# Side-chain changes in a minibinder against a tail assembly chaperone

The target was a tail assembly chaperone from Lactobacillaceae.

Target sequence: MLKLDLRNKDGKVEHFQETFVPALKLIEGLKLTPENFPDLDESDWMEKNAEFMASCFEDKSVTKQRILDGVAAWDFNKVFNTFNQQLFGIDPKKVAASESAEKKH

Starting binder sequence: SEKEEEAKRLAEEFKKKIADPSTPKEELKEILKKIVDLMAEMYGDKSSLMTKEDFKLLNDYVDSIDEEDYPDNLFRVLMFLKLLLAWMVSQ

Computed backbone of the complex, before any changes:
Amino acid sequence: MLKLDLRNKDGKVEHFQETFVPALKLIEGLKLTPENFPDLDESDWMEKNAEFMASCFEDKSVTKQRILDGVAAWDFNKVFNTFNQQLFGIDPKKVAASESAEKKH
Amino acid sequence: SEKEEEAKRLAEEFKKKIADPSTPKEELKEILKKIVDLMAEMYGDKSSLMTKEDFKLLNDYVDSIDEEDYPDNLFRVLMFLKLLLAWMVSQ
């Protein structure tokens, strides 16, 4: 499941999720690397990564521009990395919370 | 770098061993954790993508993987690590 939290123009955080992502998106994500696109600079990559994240949502209000406007500049790399973990079905933070509760002696 | 090449070698070892149904699950988890540890050593203080704490959480996640979607859940971790490595070596 993909989750994305985007700040709107009123300063409120809107919560978006996607419960079905075609396997084709994993293939596309694996190919989006600097090795495959050596001419892209950092700003090009921010736009390309935002476009890819938006393309994984069926909700058409989740667009490249909405992501670029709604994610704080200092959080973008973390949001992208968290998105990639979700795309591969990895949830380390859920396990950490459960592990603390379950390992009580 | 030597650590980058070792991480790539471990990924190939994982692919060979996961194809063998007799390979113990714990051996596959150890290979993944070695890759995570190498990446944490190379990038844990330098990358804006993942911190040393993020790598520790990923190791704990690997340890927590049960047999429900085995081996697919372990292979998905490898795919993520390869993508992450591709990003980190380019920076």
């Amino acid at each position: 499941m993909l989750k994305l939290d985007l700040r709107n123009k009123d300063g409120k955080v809107e919560h978006f999720q996607e419960t079905f992502v075609p396997a084709l998106k994993l293939i596309e994500g694996l190919k989006l690397t600097p090795e495959n696109f050596p001419d892209l600079d950092e700003s090009d990559w921010m736009e390309k990564n935002a476009e890819f994240m938006a393309s994984c949502f069926e909700d058409k209000s989740v667009t490249k521009q909405r992501i670029l406007d709604g994610v704080a500049a200092w959080d973008f790399n973390k949001v992208f990395n968290t998105f990639n973990q979700q795309l591969f079905g990895i949830d380390p933070k859920k396990v950490a919370a459960s592990e603390s509760a379950e390992k009580k002696h | 770098s030597e650590k980058e090449e070792e991480a790539k070698r471990l990924a190939e070892e994982f692919k060979k061993k996961i194809a063998d149904p007799s390979t113990p699950k714990e051996e596959l988890k150890e290979i993944l954790k070695k890759i995570v540890d190498l990446m944490a050593e190379m990038y844990g203080d330098k990358s804006s993508l993942m911190t040393k704490e993020d790598f520790k959480l990923l190791n704990d996640y690997v340890d927590s993987i049960d047999e429900e979607d085995y081996p697919d859940n372990l292979f998905r971790v490898l795919m993520f690590l390869k993508l992450l490595l591709a990003w980190m070596v380019s920076q």

All structures and binding outcomes below were computed, and none was tested by experiment.

## 1. L49N, L57W and W87I

With L49N, L57W and W87I, predicted affinity decreased sharply from the starting design, which remained the baseline. The variant could not be placed reliably on the target. Binder W87, on helix 4, had lain against target P34, W45, N49 and F80 and hydrogen-bonded to the L32 backbone. Isoleucine lacks that broad ring and its donor, a plausible cost, though the other changes may also have mattered.

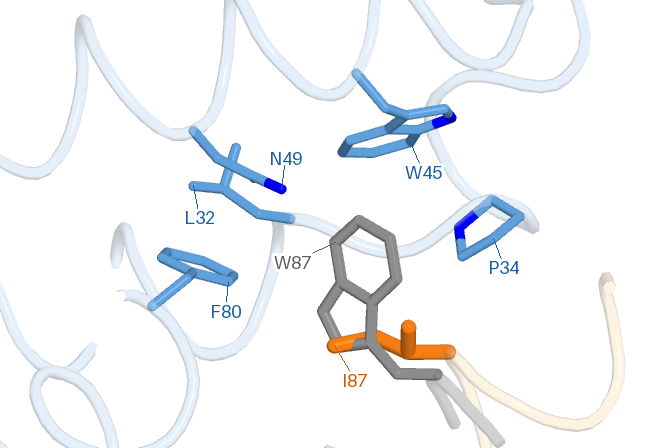
W87I is shown with the old side chain in gray, the new in orange, and target L32, P34, W45, N49 and F80 in blue. Each close-up shows one of several predicted models, with close polar atoms joined by dashes; the description keeps to bonds found in a majority of the models.

## 2. S48K, F80I and S90Y

The combination of S48K, F80I and S90Y was computed to be strongly unfavorable, and no dependable complex emerged. In the baseline, binder F80 on helix 4 rested against target N84, Q85, F88 and I90, a patch that isoleucine may be too short to span. The loop hydrogen bond from binder S48 to target N77 was also at risk.

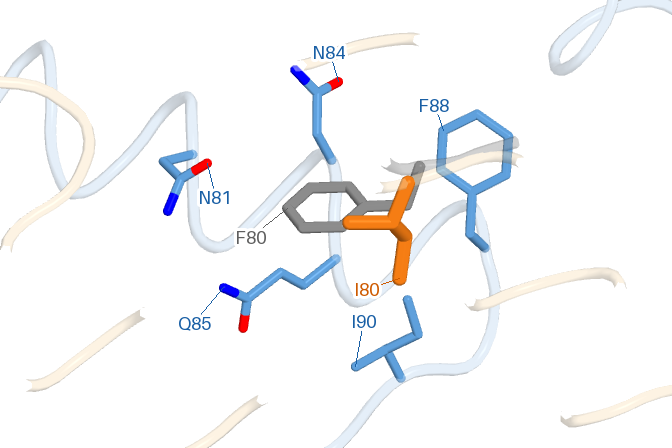
F80I is overlaid on the baseline pose beside target N84, Q85, F88 and I90.

## 3. Y61I, R76L and S90A

Predicted affinity decreased steeply with Y61I, R76L and S90A, leaving the binding mode uncertain. Binder Y61, on helix 3, had hydrogen-bonded to the backbone of target G89 while covering I90, D91 and P92. Isoleucine offers neither a hydroxyl nor a flat ring, which may explain part of the loss.

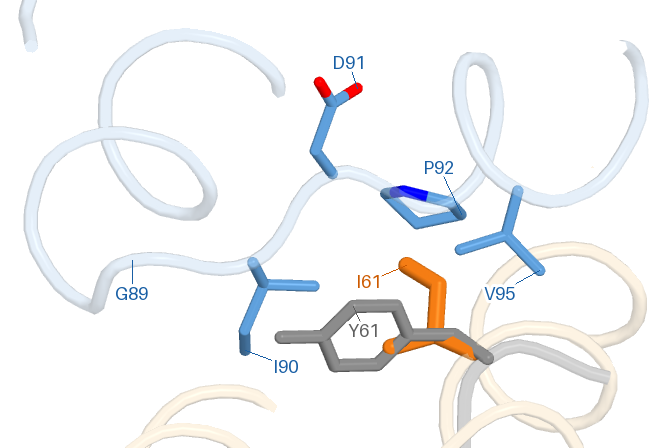
Y61I is superimposed on the baseline pose near target G89, I90, D91 and P92.

## 4. Y61M, S64F and L83F

Together, Y61M, S64F and L83F were computed to be highly unfavorable. No trustworthy arrangement was found, so only the old contacts offered clues. Methionine could not replace the hydroxyl of binder Y61, and the new rings may have crowded the sites where binder S64 met target V95 and binder L83 met target L30 and F88.

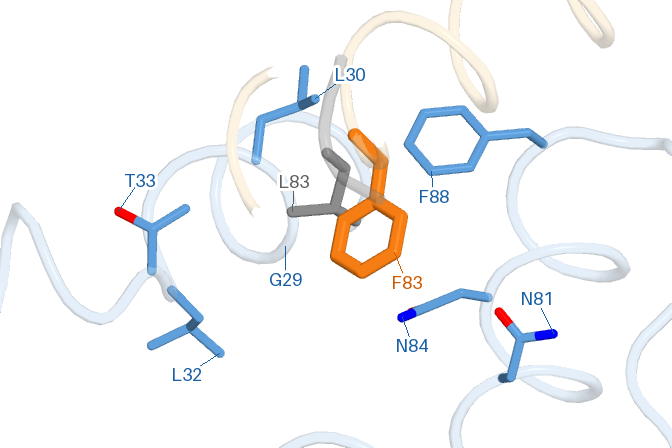
L83F is laid onto the baseline pose among target L30, N84 and F88.

## 5. S48Q, F80V and L84M

The changes S48Q, F80V and L84M brought a large decrease in predicted affinity, with no reliable placement. Valine at binder position 80 probably left much of the surface around target F88 and I90 uncovered. Binder L84 had only grazed target N81, making it a less obvious suspect.

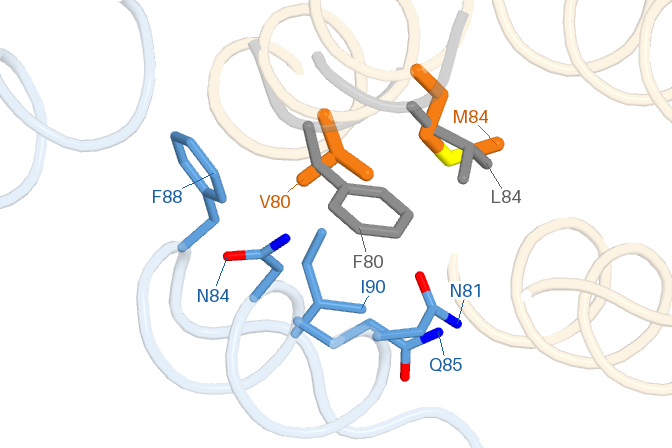
F80V and L84M are overlaid on the baseline pose near target N81, Q85, F88 and I90.

## 6. L49Y

Predicted affinity increased with L49Y alone, and this variant became the baseline. The binder's loop residue kept its contact with target N77 and its backbone hydrogen bond to target N81, while the tyrosine also lay against N81. Binder F80 gained contact with that asparagine too. An aromatic ring can lie flat against side-chain amides, which may be why it suited this polar patch better than leucine.

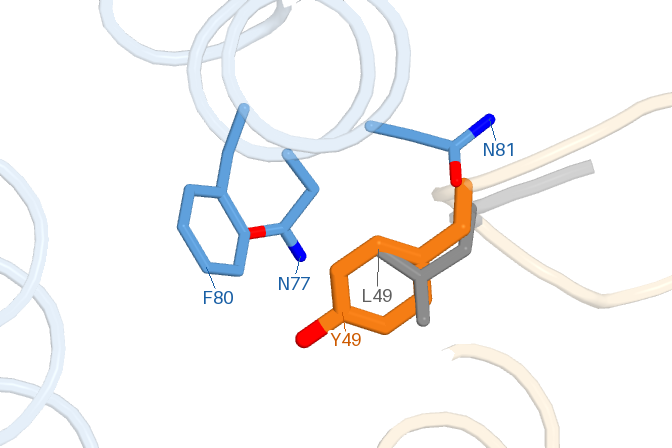
L49Y is shown beside target N77, F80 and N81.

## 7. S48V, L58F and Y61S

Against the new baseline, S48V, L58F and Y61S were computed to be very unfavorable, and the complex was left unresolved. Valine could not supply the side-chain hydrogen bond of binder S48 to target N77. Serine at binder position 61 retained a hydroxyl but presumably lacked the reach to deliver it to target G89.

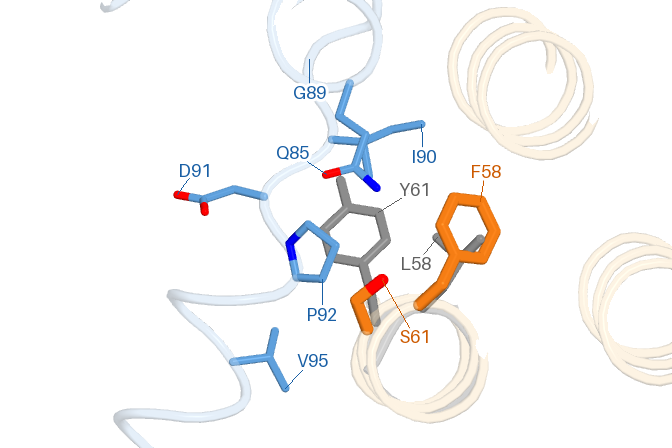
Y61S and L58F are superimposed on the baseline pose by target G89, I90 and P92.

## 8. S64I, F80A and L83Y

A steep decrease in predicted affinity followed S64I, F80A and L83Y. No convincing bound structure was obtained. Binder F80 and L83 had both leaned on target F88, so shrinking one and enlarging the other may have spoiled a closely fitted hydrophobic patch.

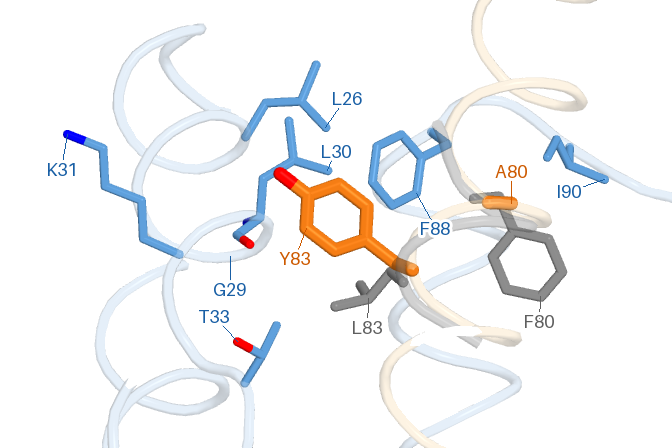
F80A and L83Y are laid onto the baseline pose near target L30, F88 and I90.

## 9. S64A, L84Y and A86L

The variant carrying S64A, L84Y and A86L was computed to be strongly unfavorable and could not be positioned with confidence. Binder L84 had only brushed target N81, as binder A86 had brushed target T33 and P34. Light contact need not mean spare room, and larger side chains may have kept helix 4 from seating.

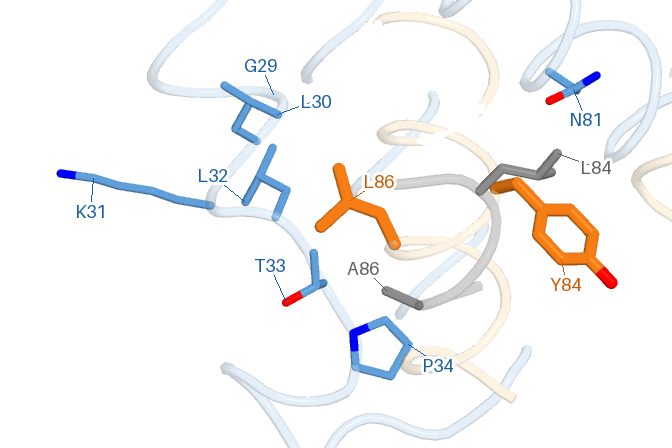
A86L and L84Y are overlaid on the baseline pose beside target T33, P34 and N81.

## 10. L57F, V77A and W87P

Introducing L57F, V77A and W87P decreased predicted affinity greatly, with no credible complex. Proline removed the binder ring that had met target P34 and W45, and it may also have distorted helix 4. Alanine shortened binder V77, which had touched target I90.

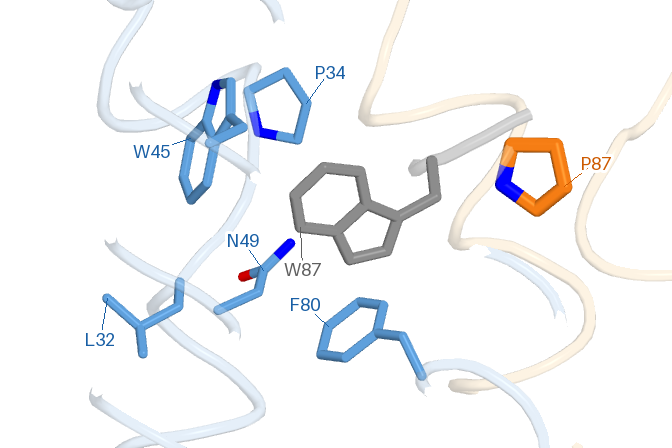
W87P is superimposed on the baseline pose near target P34, W45, N49 and F80.

## 11. S48T

The single change S48T left predicted affinity essentially unchanged and was not kept. Like serine, threonine in this binder loop touched target N77 and hydrogen-bonded to it. The shared hydroxyl apparently did the same job, with little benefit from the extra methyl group.

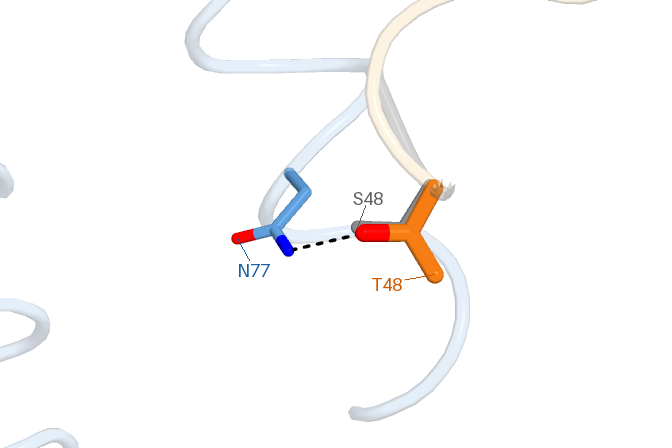
S48T is shown next to target N77.

## 12. D54E, F80Y and L85F

The set D54E, F80Y and L85F was computed to be favorable, and all three entered the baseline. On binder helix 3, the longer E54 formed a salt bridge with target K78, where aspartate had made no lasting contact. Binder Y80 kept its ring against target F88 and I90 and added hydrogen bonds to target N81 and Q85.

Binder F85 made no steady contact, and binder M50 lost its close fit with target N81. The new polar interactions probably drove the gain, but their shares could not be separated.

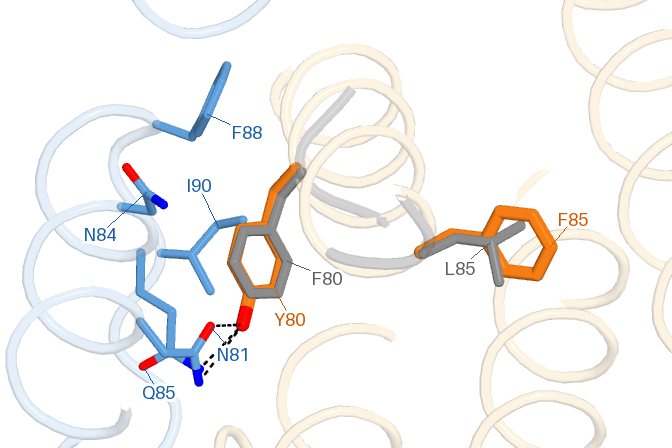
F80Y and L85F are shown with target N81, Q85, F88 and I90.

## 13. D60L, Y80F and L83S

Predicted affinity decreased sharply with D60L, Y80F and L83S. Binder L60 replaced a like-charge pairing with target E99 by a neutral contact, seemingly a benefit. However, binder position 80 lost its hydrogen bonds, S83 no longer reached target L30 or N84, and binder A86 slipped from target T33. These losses along helix 4 likely outweighed any relief of repulsion.

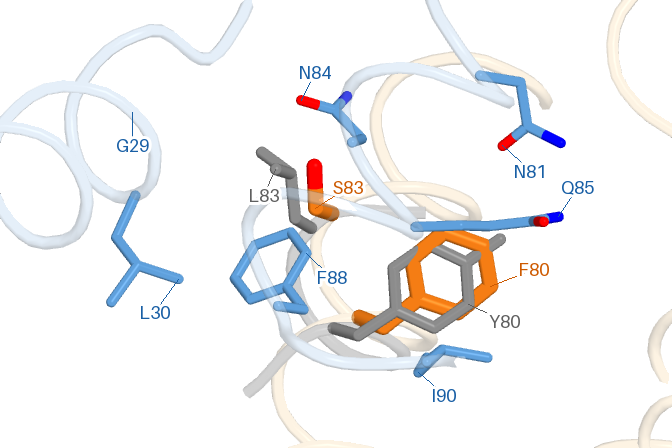
Y80F and L83S appear among target L30, N81, N84, Q85 and F88.

## 14. M50V, Y61R and R76H

Combined, M50V, Y61R and R76H were computed to be highly unfavorable, and the binding geometry was uncertain. Binder M50 and R76 had made only glancing contacts in the baseline, so Y61 was the likeliest source of the loss. A flexible, charged arginine may be a poor substitute for a ring lying across target I90, P92 and V95.

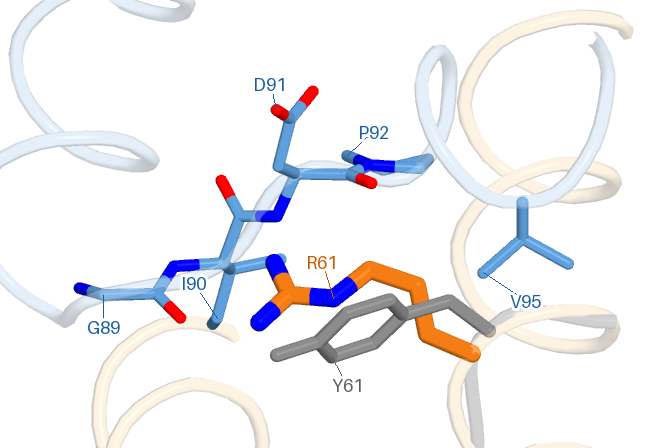
Y61R is laid onto the baseline pose by target G89, I90, P92 and V95.

## 15. T51D, F75H and R76N

An increase in predicted affinity came with T51D, F75H and R76N, which were all carried forward. Where threonine had only skimmed target K78, the binder's loop residue D51 formed a salt bridge, and binder E54 settled against the same lysine. On binder helix 4, position 75 still made no steady contact and position 76 stayed marginal. A second carboxylate at K78 was the simplest explanation, though it was not tested alone.

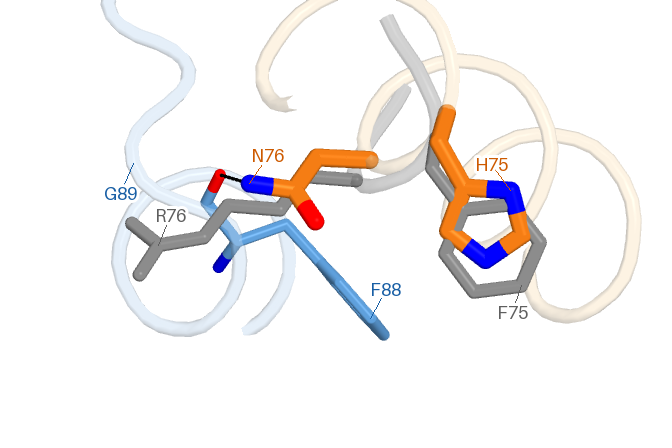
R76N and F75H are shown near target F88 and G89.

## 16. Y49R, L57E and S90D

With Y49R, L57E and S90D, predicted affinity decreased by a wide margin. This happened although binder E57 gained a salt bridge to target K93 and binder W87 a hydrogen bond to the target L32 backbone. Binder R49 lost the tyrosine's contact with target F80, E54 loosened against target K78, and D90 put a charge against the nonpolar target P34. These may have been costly, but the contacts did not fully explain so large a drop.

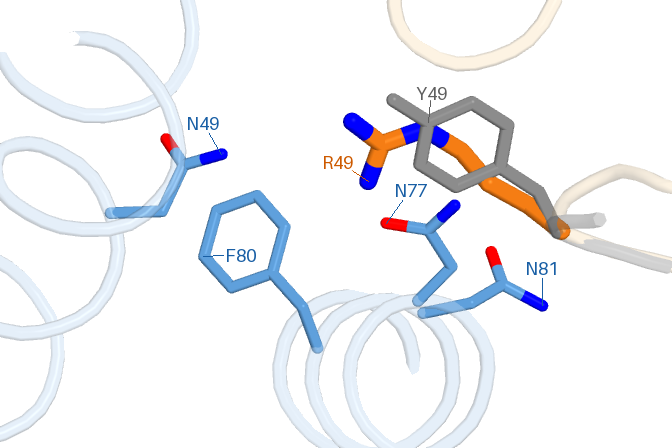
Y49R appears beside target N77, F80 and N81.

## 17. S48N, Y70A and W87I

The changes S48N, Y70A and W87I were computed to be unfavorable. Binder N48 lost the hydrogen bond to target N77, while I87 no longer reached target W45 or N49 and only grazed P34 and F80. Binder E54 and L83 also lost close contacts, and position 70 stayed off the interface. The loss was milder than in variant 1, suggesting that the other changes or the baseline shaped how W87I variants fared.

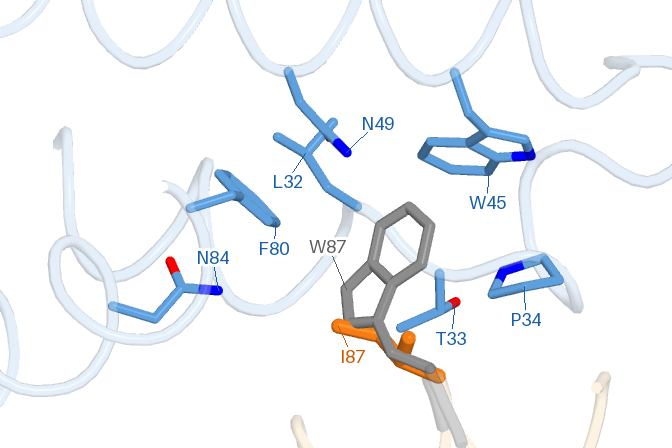
W87I is shown among target L32, P34, W45, N49 and F80.

## 18. N59A, L84A and A86S

Predicted affinity held roughly steady with N59A, L84A and A86S, so the baseline was retained. Binder position 59 had no lasting contact, position 84 still only brushed target N81, and S86 touched target T33 more lightly than alanine had. Small side chains appeared to be tolerated at these sites.

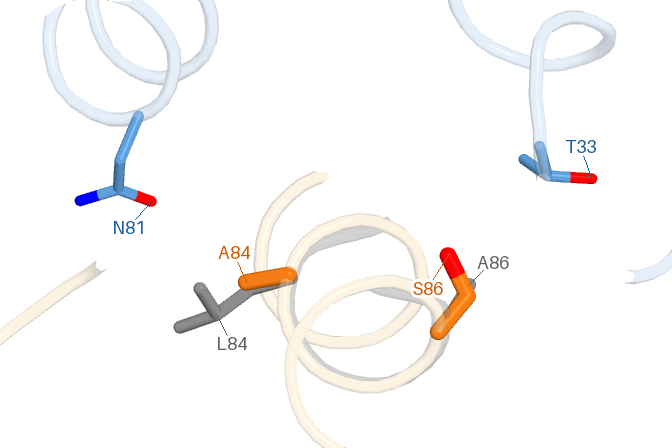
A86S and L84A are shown near target T33 and N81.

## The resulting design

Variant 15 was the best overall, carrying L49Y, T51D, D54E, F75H, R76N, F80Y and L85F. Its predicted affinity was far above that of the starting design, and its interface was modelled with confidence.

Final binder sequence: SEKEEEAKRLAEEFKKKIADPSTPKEELKEILKKIVDLMAEMYGDKSSYMDKEEFKLLNDYVDSIDEEDYPDNLHNVLMYLKLLFAWMVSQ

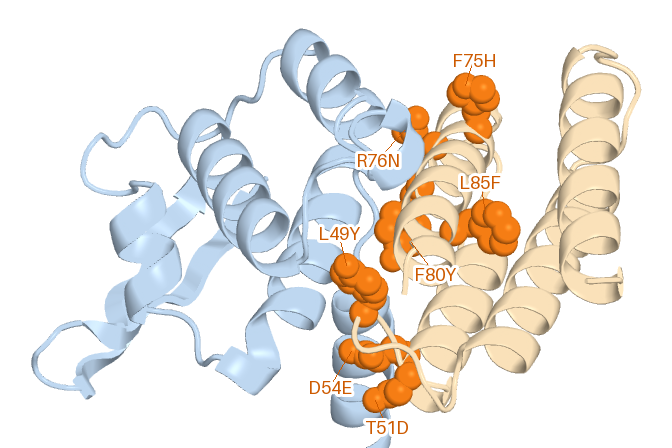
The final complex is shown with the target in pale blue, the binder in pale orange and the side chains that differ from the start as orange spheres.

## What the predictions favored

The predictions favored a binder built around aromatic side chains: Y49 against target N77 and F80, Y61 along target G89 to P92, Y80 over target F88 and I90, and W87 beside target P34 and W45. Tyrosine seemed to suit binder positions 61 and 80 because it covered nonpolar surface while making hydrogen bonds at the edge.

Around these rings, the favored designs had a small hydroxyl side chain at binder position 48 for target N77, and acids at 51 and 54 for target K78. Binder V77, M79 and L83 supplied hydrophobic contact with target I90, F88 and L30, respectively.

The predictions argued against removing any of those rings, adding bulk at binder positions 64, 83, 84 or 86, or shrinking L83 to serine, although these warnings all came from combined changes. A new salt bridge or a relieved repulsion was not enough to increase predicted affinity when established contacts were lost alongside it.